# Nanobody mutations against a Pseudoalteromonas LprI domain protein

The target is a lysozyme inhibitor LprI N-terminal domain-containing protein from Pseudoalteromonas.

Target sequence: MKKVDNQRAQTLAEEALKLMQEAKVLQQQAQCQAARILGYQQQSDGLAFKYLAATAEHGEHSQQACDAKQAWLHSRKSVQARYPKFHGK

Starting nanobody, numbered sequentially along the chain: EVQLVESGGGLVQPGGSLRLSCAASGFAFLIYDMSWVRQAPGKGLEWIGRITLLGSTKYNPSLQSLVTISRDNSKNTLYLQMNSLRAEDTATYYCARVFPFDDEMDYWGQGTTVTVSS

Computed backbone of the complex, before any changes:
């Protein structure tokens, strides 16, 4: 019983561990993608509307539009750094 | 939920014209750049062009005389006008959302198929 059953149990345990690791990676990817999307909505999209407003009022190349753009892109990069995309794990 | 749905594909004769539409939902369409990309059967992806959130366009130089990209922010809709179509323009056409001031395309539609056949 222990001799042959231990080999099959060990093989099944190795496959189960691989599947668990794959599932954990997928769960982490989904959680990070959801947080990234929410981060854009909460932290950067409002700054995009301020950029559009500054562009409409002062022109695309105005200092006001440039400042709003920089604030928007800075916030967007912060979200991206906190919740990075997957790299083909 | 971000959704992009292309439509307007079909069979067209060589020399003909076609306008494709891309209906967007689930995000603030007016603050994103949008792009069109196509894939001919058995070939890789070919970038067609991009329209910015401010309405400026850039095109693949090889296609620029044949295509026009426009957007209607009040309808959340992106358009691709194609003229003087050739057999080599047979492809599946995709729209994609693009981060302004970046090249990242993070959501794609399922595509609409255009067949140019004599």
């Amino acid at each position: 019983m222990k001799k042959v059953d231990n080999q099959r149990a060990q093989t099944l345990a190795e496959e189960a561990l691989k599947l668990m690791q794959e599932a954990k990676v997928l769960q982490q990817q989904a959680q990070c993608q959801a947080a990234r999307i929410l981060g854009y909505q909460q932290q950067s999209d409002g700054l995009a509307f301020k950029y559009l407003a500054a562009t409409a009022e002062h022109g695309e190349h105005s200092q006001q539009a440039c400042d709003a753009k920089q604030a928007w892109l800075h916030s967007r990069k912060s979200v991206q750094a906190r919740y990075p995309k997957f790299h083909g794990k | 939920e971000v959704q992009l749905v292309e439509s307007g594909g079909g069979l067209v004769q060589p020399g003909g014209s076609l306008r494709l539409s891309c209906a967007a939902s689930g995000f603030a369409f007016l603050i994103y750049d949008m792009s069109w990309v196509r894939q001919a059967p058995g070939k890789g992806l070919e970038w067609i062009g991009r329209i910015t959130l401010l309405g400026s366009t850039k095109y693949n130089p090889s296609l620029q005389s044949l295509v026009t990209i426009s957007r209607d922010n009040s309808k959340n809709t992106l358009y691709l006008q194609m003229n003087s179509l050739r057999a080599e323009d047979t492809a599946t056409y995709y729209c994609a959302r693009v981060f302004p001031f970046d090249d990242e395309m993070d959501y794609w539609g399922q595509g609409t198929t255009v067949t140019v056949s004599s």

All structures and binding effects here are computed, and only experiments could confirm them.

## CDR3 and the surface around target W72

What does L30->V/F99->H/F101->K do to the starting nanobody, our first baseline? Its L30 rests on target F49, F99 on target Y40 and R76, and F101 on target Y51, K69, W72 and L73.

Result: Predicted affinity falls sharply, with no reliable bound structure. Losing two phenyl rings may remove useful packing, but the three effects cannot be separated.

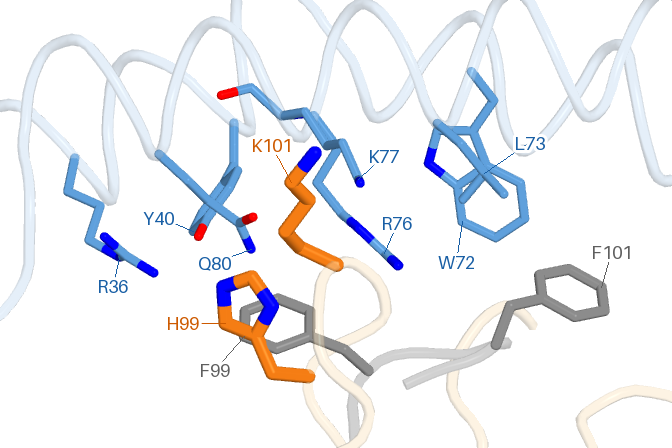
F101->K/F99->H overlaid on the baseline pose near target Y40, W72 and R76, with old side chains gray, new ones orange and target residues blue. Dashes in these pictures mark polar contacts in a single prediction; the text follows the consensus of the predictions, so the two can differ.

How does P100->D fare alone? This CDR3 proline lies against target W72, and its backbone hydrogen-bonds to target R76.

Result: Predicted affinity falls, and the candidate's placement is uncertain. A negative charge near the arginine apparently cannot replace proline's rigid, nonpolar ring.

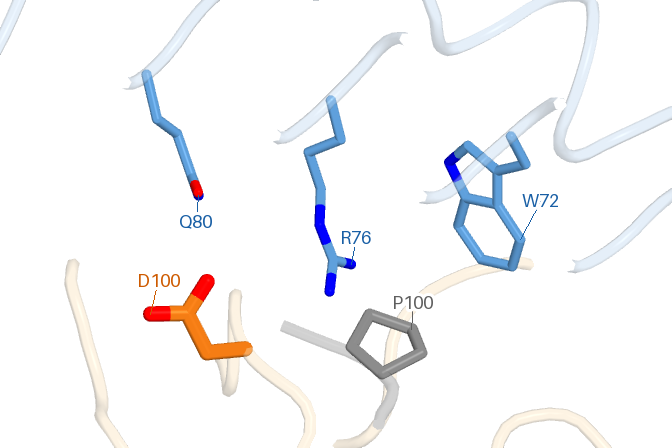
P100->D overlaid on the baseline pose beside target W72, R76 and Q80.

What about F99->Y, which adds a hydroxyl to the ring touching target Y40 and R76?

Result: Predicted affinity rises, making this the baseline. Y99 keeps only the contact with target Y40, but binder D102 gains a salt bridge to target K85, and binder Y107 meets target I37. The benefit may come from these neighbors.

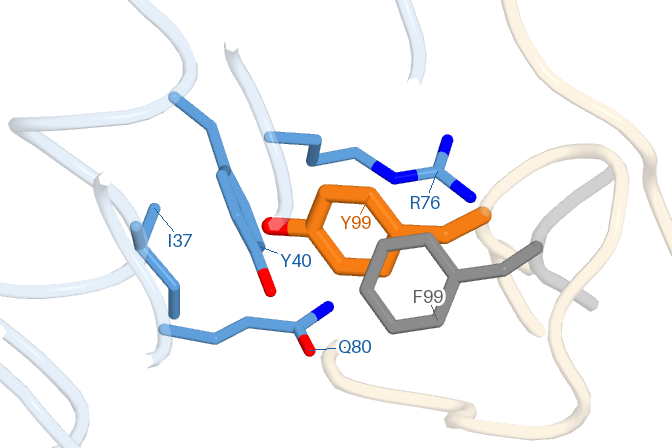
F99->Y among target I37, Y40, R76 and Q80.

With Y99 in place, what follows from L30->S/L54->D/P100->F? Binder L30 touches target F49 and L52, L54 in CDR2 meets target T55 and E60, and P100 contacts target W72 and R76.

Result: A large fall in predicted affinity, without a dependable structure. Repulsion between the new aspartate and target E60 could contribute, as could losing the proline.

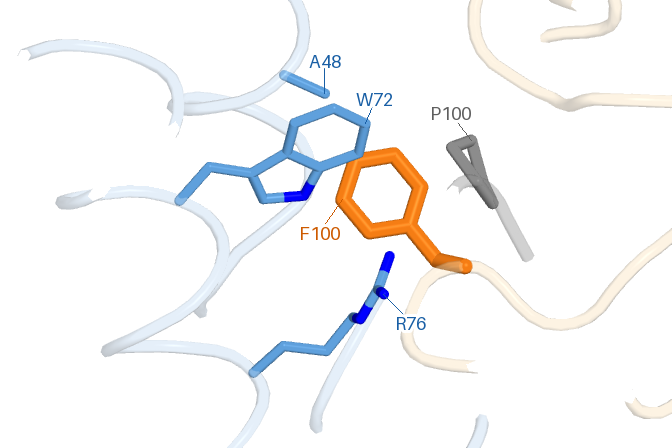
P100->F superimposed on the baseline pose near target A48, W72 and R76.

What happens with F101->I? A smaller, branched side chain replaces the ring lying against target Y51, K69, W72 and L73.

Result: Predicted affinity falls steeply, and no clear binding arrangement emerges. With this baseline's surrounding residues, isoleucine probably cannot cover the patch as the ring does.

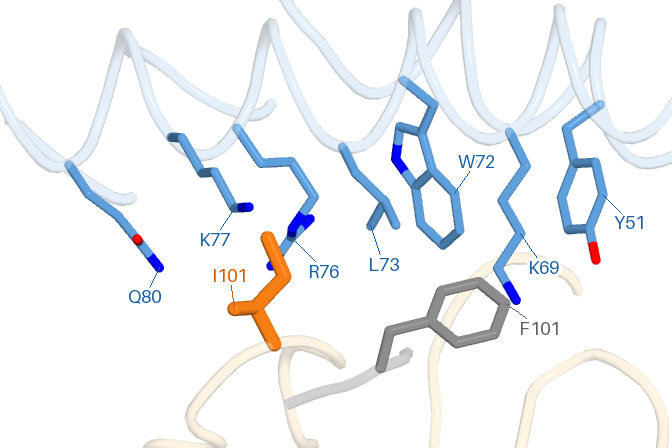
F101->I with target Y51, K69, W72 and L73.

And F101->E, which offers that same patch a carboxylate?

Result: Again predicted affinity falls a long way, leaving the contacts unresolved. Although target K69 is nearby, burying a charge among mostly nonpolar groups is likely costly.

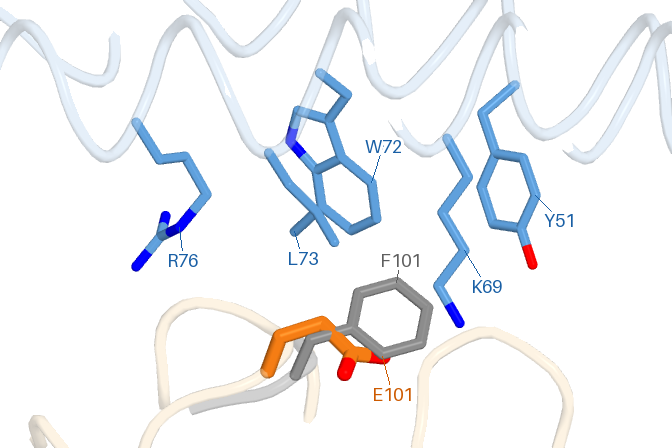
F101->E beside target Y51, K69, W72, L73 and R76.

## CDR1 and CDR2 along the target helix

How does L53->D/L54->I/P100->T compare? Binder L53 nestles against target Y51, L52 and W72, L54 against target T55 and E60, and P100 against target W72 and R76.

Result: Predicted affinity falls far below the baseline, with no trustworthy pose. Aspartate in a hydrophobic cluster is one plausible cause, and losing the proline is another.

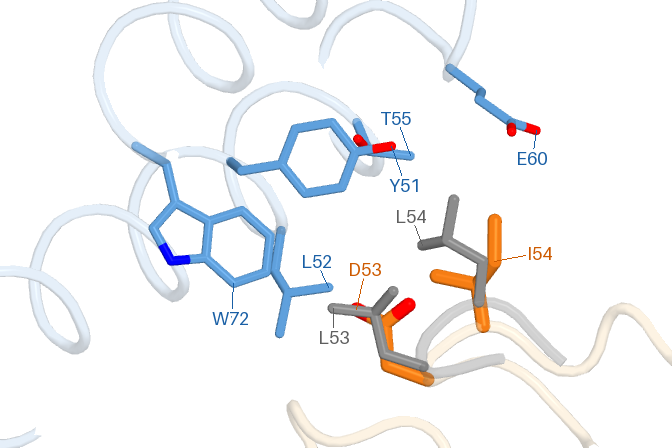
L53->D/L54->I overlaid on the baseline pose near target Y51, L52, T55, E60 and W72.

What does I31->H do in CDR1, where isoleucine covers target D45, A48 and F49?

Result: This single mutation brings a large fall in predicted affinity. The new contacts are uncertain, but a flat, polar histidine probably fits this largely nonpolar spot poorly.

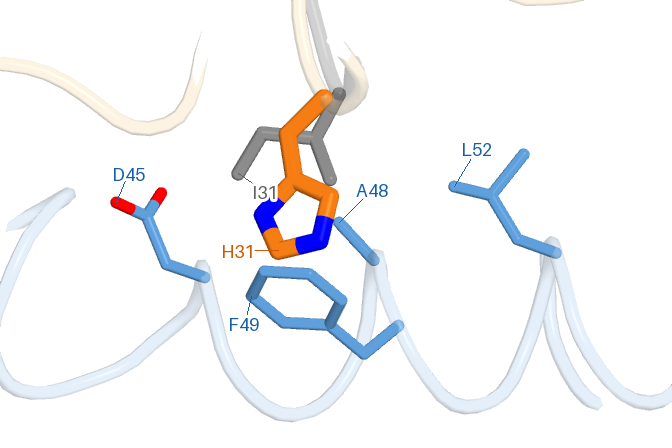
I31->H superimposed on the baseline pose by target D45, A48, F49 and L52.

Where does Y32->F/L53->D/D106->P lead? Binder Y32 grazes target D45, L53 sits on target Y51, L52 and W72, and D106 in CDR3 touches target I37.

Result: Predicted affinity falls heavily, and the nanobody cannot be placed reliably. Both candidates carrying L53->D fare badly, which casts suspicion on it, though neither tests it alone.

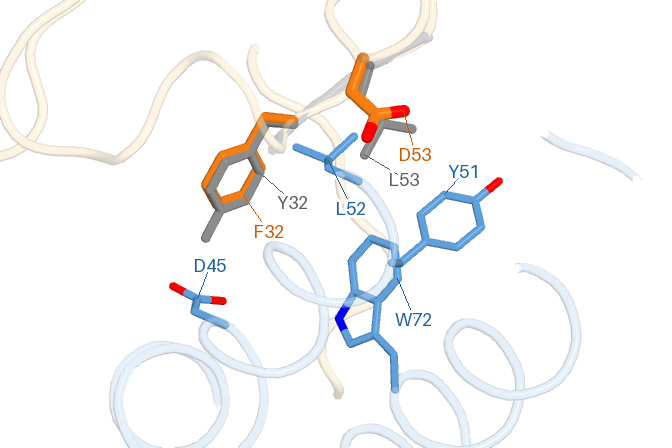
L53->D/Y32->F overlaid on the baseline pose near target D45, Y51, L52 and W72.

What comes of L30->F/I31->D/Y107->R? Binder L30 contacts target F49 and L52, I31 contacts target D45, A48 and F49, and Y107 in CDR3 contacts target I37.

Result: There is a steep fall in predicted affinity and no convincing complex. Binder D31 would face target D45, so like charges may be part of the problem.

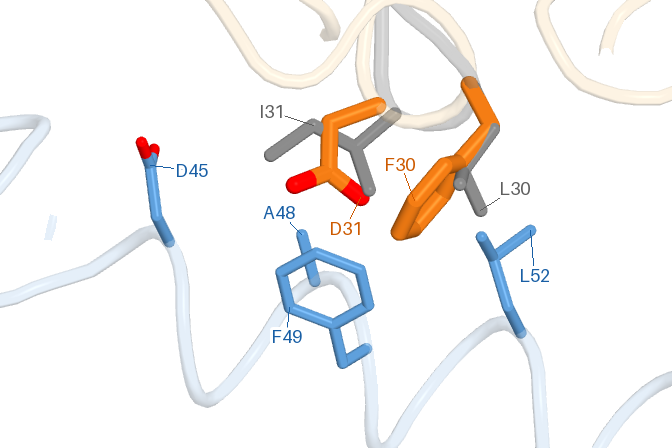
I31->D/L30->F placed on the baseline pose beside target D45, A48, F49 and L52.

## The loops around target Y40, F49 and R76

What is the effect of L30->P/Y32->M/Y99->L? Binder L30 lies on target F49 and L52, Y32 brushes target D45, and Y99 leans on target Y40.

Result: Predicted affinity rises, and all three mutations join the baseline. P30 only skims target L52 and M32 has no stable partner, while L99 reaches target Y40 and R76. The backbone of binder G26 gains a hydrogen bond to target Q41 and binder I31 adds target L52, though binder D102 loses its bridge to target K85. A resettled CDR1 may help, but no single mutation can take the credit.

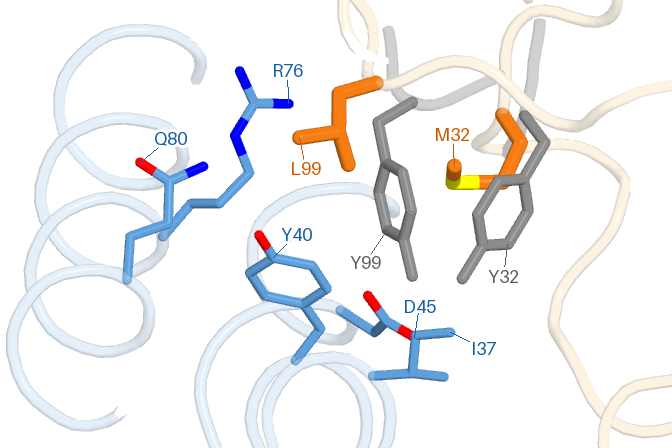
Y99->L/Y32->M among target I37, Y40, D45 and R76.

How does this baseline respond to F27->I/L54->Y/E104->A? Binder F27 in CDR1 lightly touches target Q41, L54 meets target T55 and E60, and E104 in CDR3 forms salt bridges with target R36 and K85.

Result: Predicted affinity falls sharply, with the bound geometry in doubt. Alanine cannot make those bridges, and tyrosine may crowd the leucine's site.

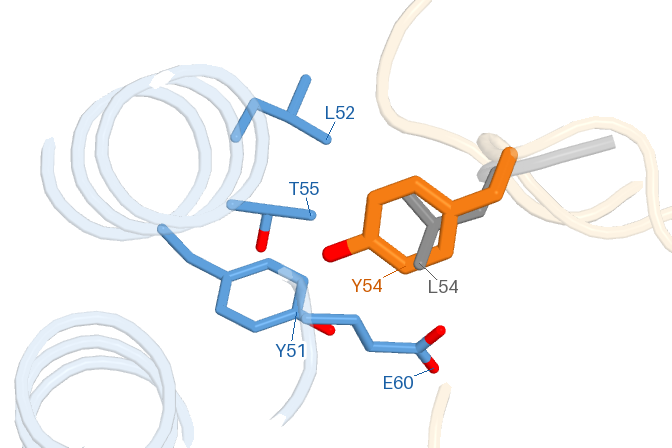
L54->Y overlaid on the baseline pose near target Y51, L52, T55 and E60.

What about A28->N/L99->F/P100->R? Binder A28 in CDR1 touches target F49, L99 touches target Y40 and R76, and P100 still contacts target W72 and R76.

Result: The fall in predicted affinity is large, and no pose is dependable. Phenylalanine occupies position 99 in the starting nanobody, so likelier causes are the new arginine near target R76 or the polar asparagine against target F49.

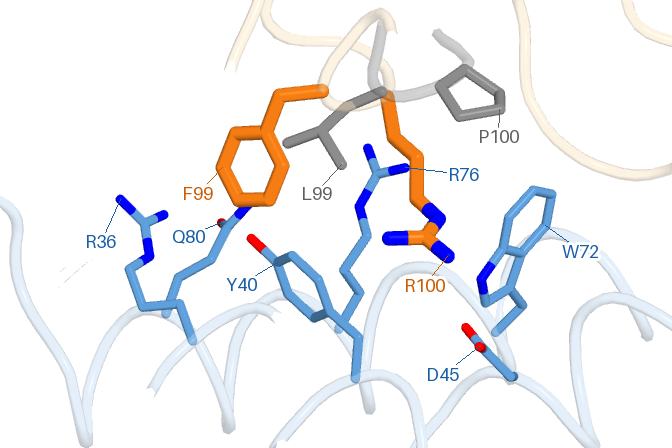
P100->R/L99->F superimposed on the baseline pose by target Y40, W72 and R76.

What does M32->Y/L99->D/F101->I do? Binder M32 has no lasting contact, L99 rests on target Y40 and R76, and F101 covers target Y51, K69, W72 and L73.

Result: Predicted affinity rises, and this candidate becomes the baseline. D99 forms salt bridges with target R76 and K85 and a hydrogen bond to target Q80. The restored Y32 lies against target R76 and hydrogen-bonds to it, while I101 sits on target L73, R76, K77 and Q80.

Elsewhere, binder P100 trades its hydrogen bond for packing against target L73 and R76, the recent gains at binder G26 and I31 disappear, and binder R97 comes near the like charge of target R76. F101->I alone sharply lowers predicted affinity on an earlier baseline, so its effect seems to depend on its neighbors. The new polar network may position CDR3 where isoleucine fits.

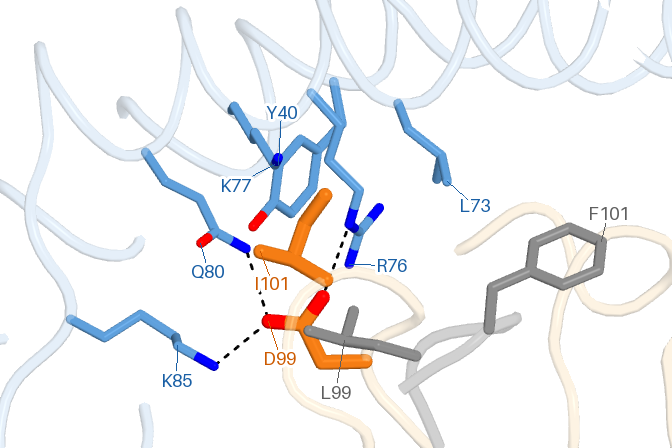
F101->I/L99->D near target L73, R76, Q80 and K85, with the previous binder overlaid on the new pose.

## The flanks at target F49 and Q33

How does P30->M/I31->L/Y107->S fare? Binder P30 grazes target F49 and L52, I31 covers target D45, A48 and F49, and Y107 now touches and hydrogen-bonds to target Q33.

Result: Predicted affinity falls. M30 meets target F49 as binder A28 loses it, and L31 keeps the isoleucine's partners while adding target L52. S107 makes no steady contact, so losing the hold on target Q33 may outweigh any added packing.

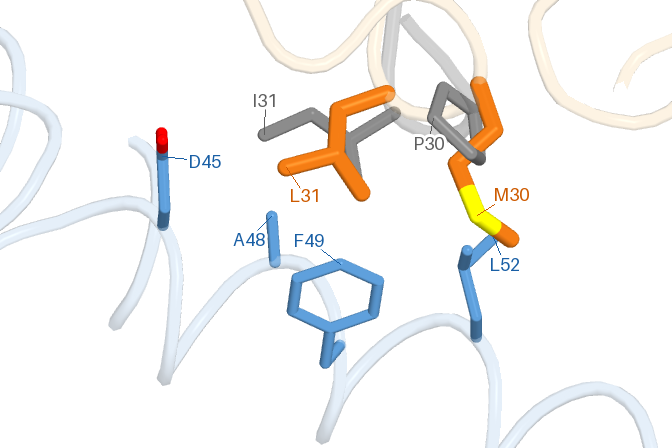
I31->L/P30->M with target D45, A48, F49 and L52.

What happens with Y32->W/R97->F/I101->T? Binder Y32 hydrogen-bonds to target R76, R97 in CDR3 sits near that same arginine, and I101 contacts target L73, R76, K77 and Q80.

Result: Predicted affinity falls greatly. W32 touches target I37, Y40 and R76 without the hydrogen bond, F97 touches target I37, and T101 keeps only target Q80. Binder P100 leaves target W72 and L73, and binder Y107 loses its hydrogen bond. New contacts from binder E104 to target K85, and from binder D106 to target Q33 and K85, apparently cannot offset the thinner central packing.

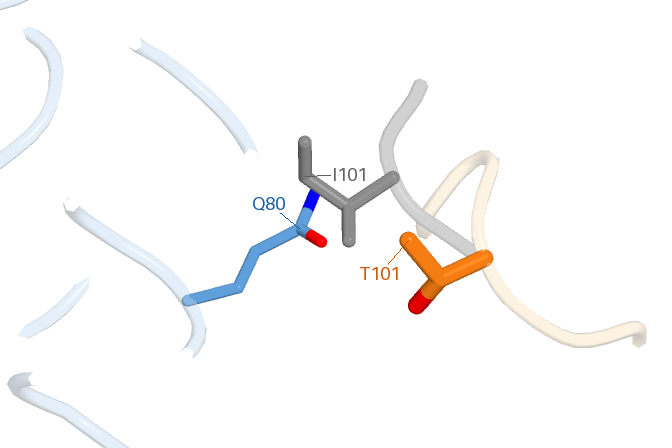
I101->T beside target Q80, with the previous binder overlaid on the new pose.

## The whole interface

The best design is the candidate produced by M32->Y/L99->D/F101->I. It differs from the start by L30->P/F99->D/F101->I, with far higher predicted affinity and a confidently modelled interface.

Its sequence: EVQLVESGGGLVQPGGSLRLSCAASGFAFPIYDMSWVRQAPGKGLEWIGRITLLGSTKYNPSLQSLVTISRDNSKNTLYLQMNSLRAEDTATYYCARVDPIDDEMDYWGQGTTVTVSS

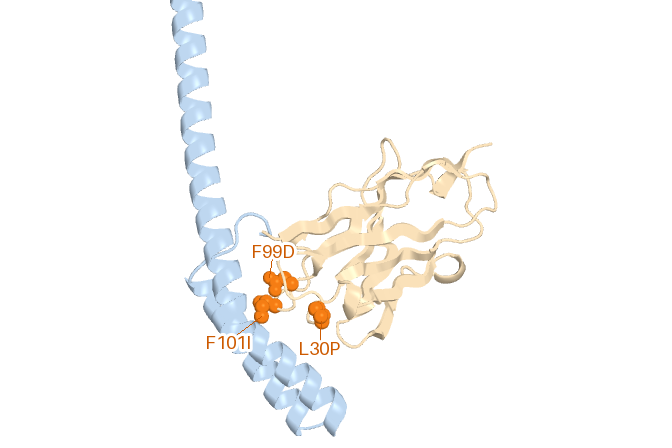
The final complex, with the target pale blue, the binder pale orange and side chains that differ from the start as orange spheres.

The predictions favor a hydrophobic strip beside a polar network. The strip uses aliphatic side chains: binder I31 on target A48 and F49, L53 on target Y51, L52 and W72, and L54 near target T55, although neither leucine is tested alone. Proline is favored at binder position 100, where every candidate with a replacement loses predicted affinity.

The network centers on target R76, Q80 and K85, met by an acidic binder D99, the hydrogen-bonding Y32 and a salt bridge from D102. Binder Y107 holds target Q33 at the edge. Position 101 favors a hydrophobic side chain, with isoleucine succeeding only alongside Y32 and D99, while position 30 appears to need little contact.

The predictions argue against charged or polar replacements at binder positions 31, 53 and 101, and against giving up central packing for contacts at the rim.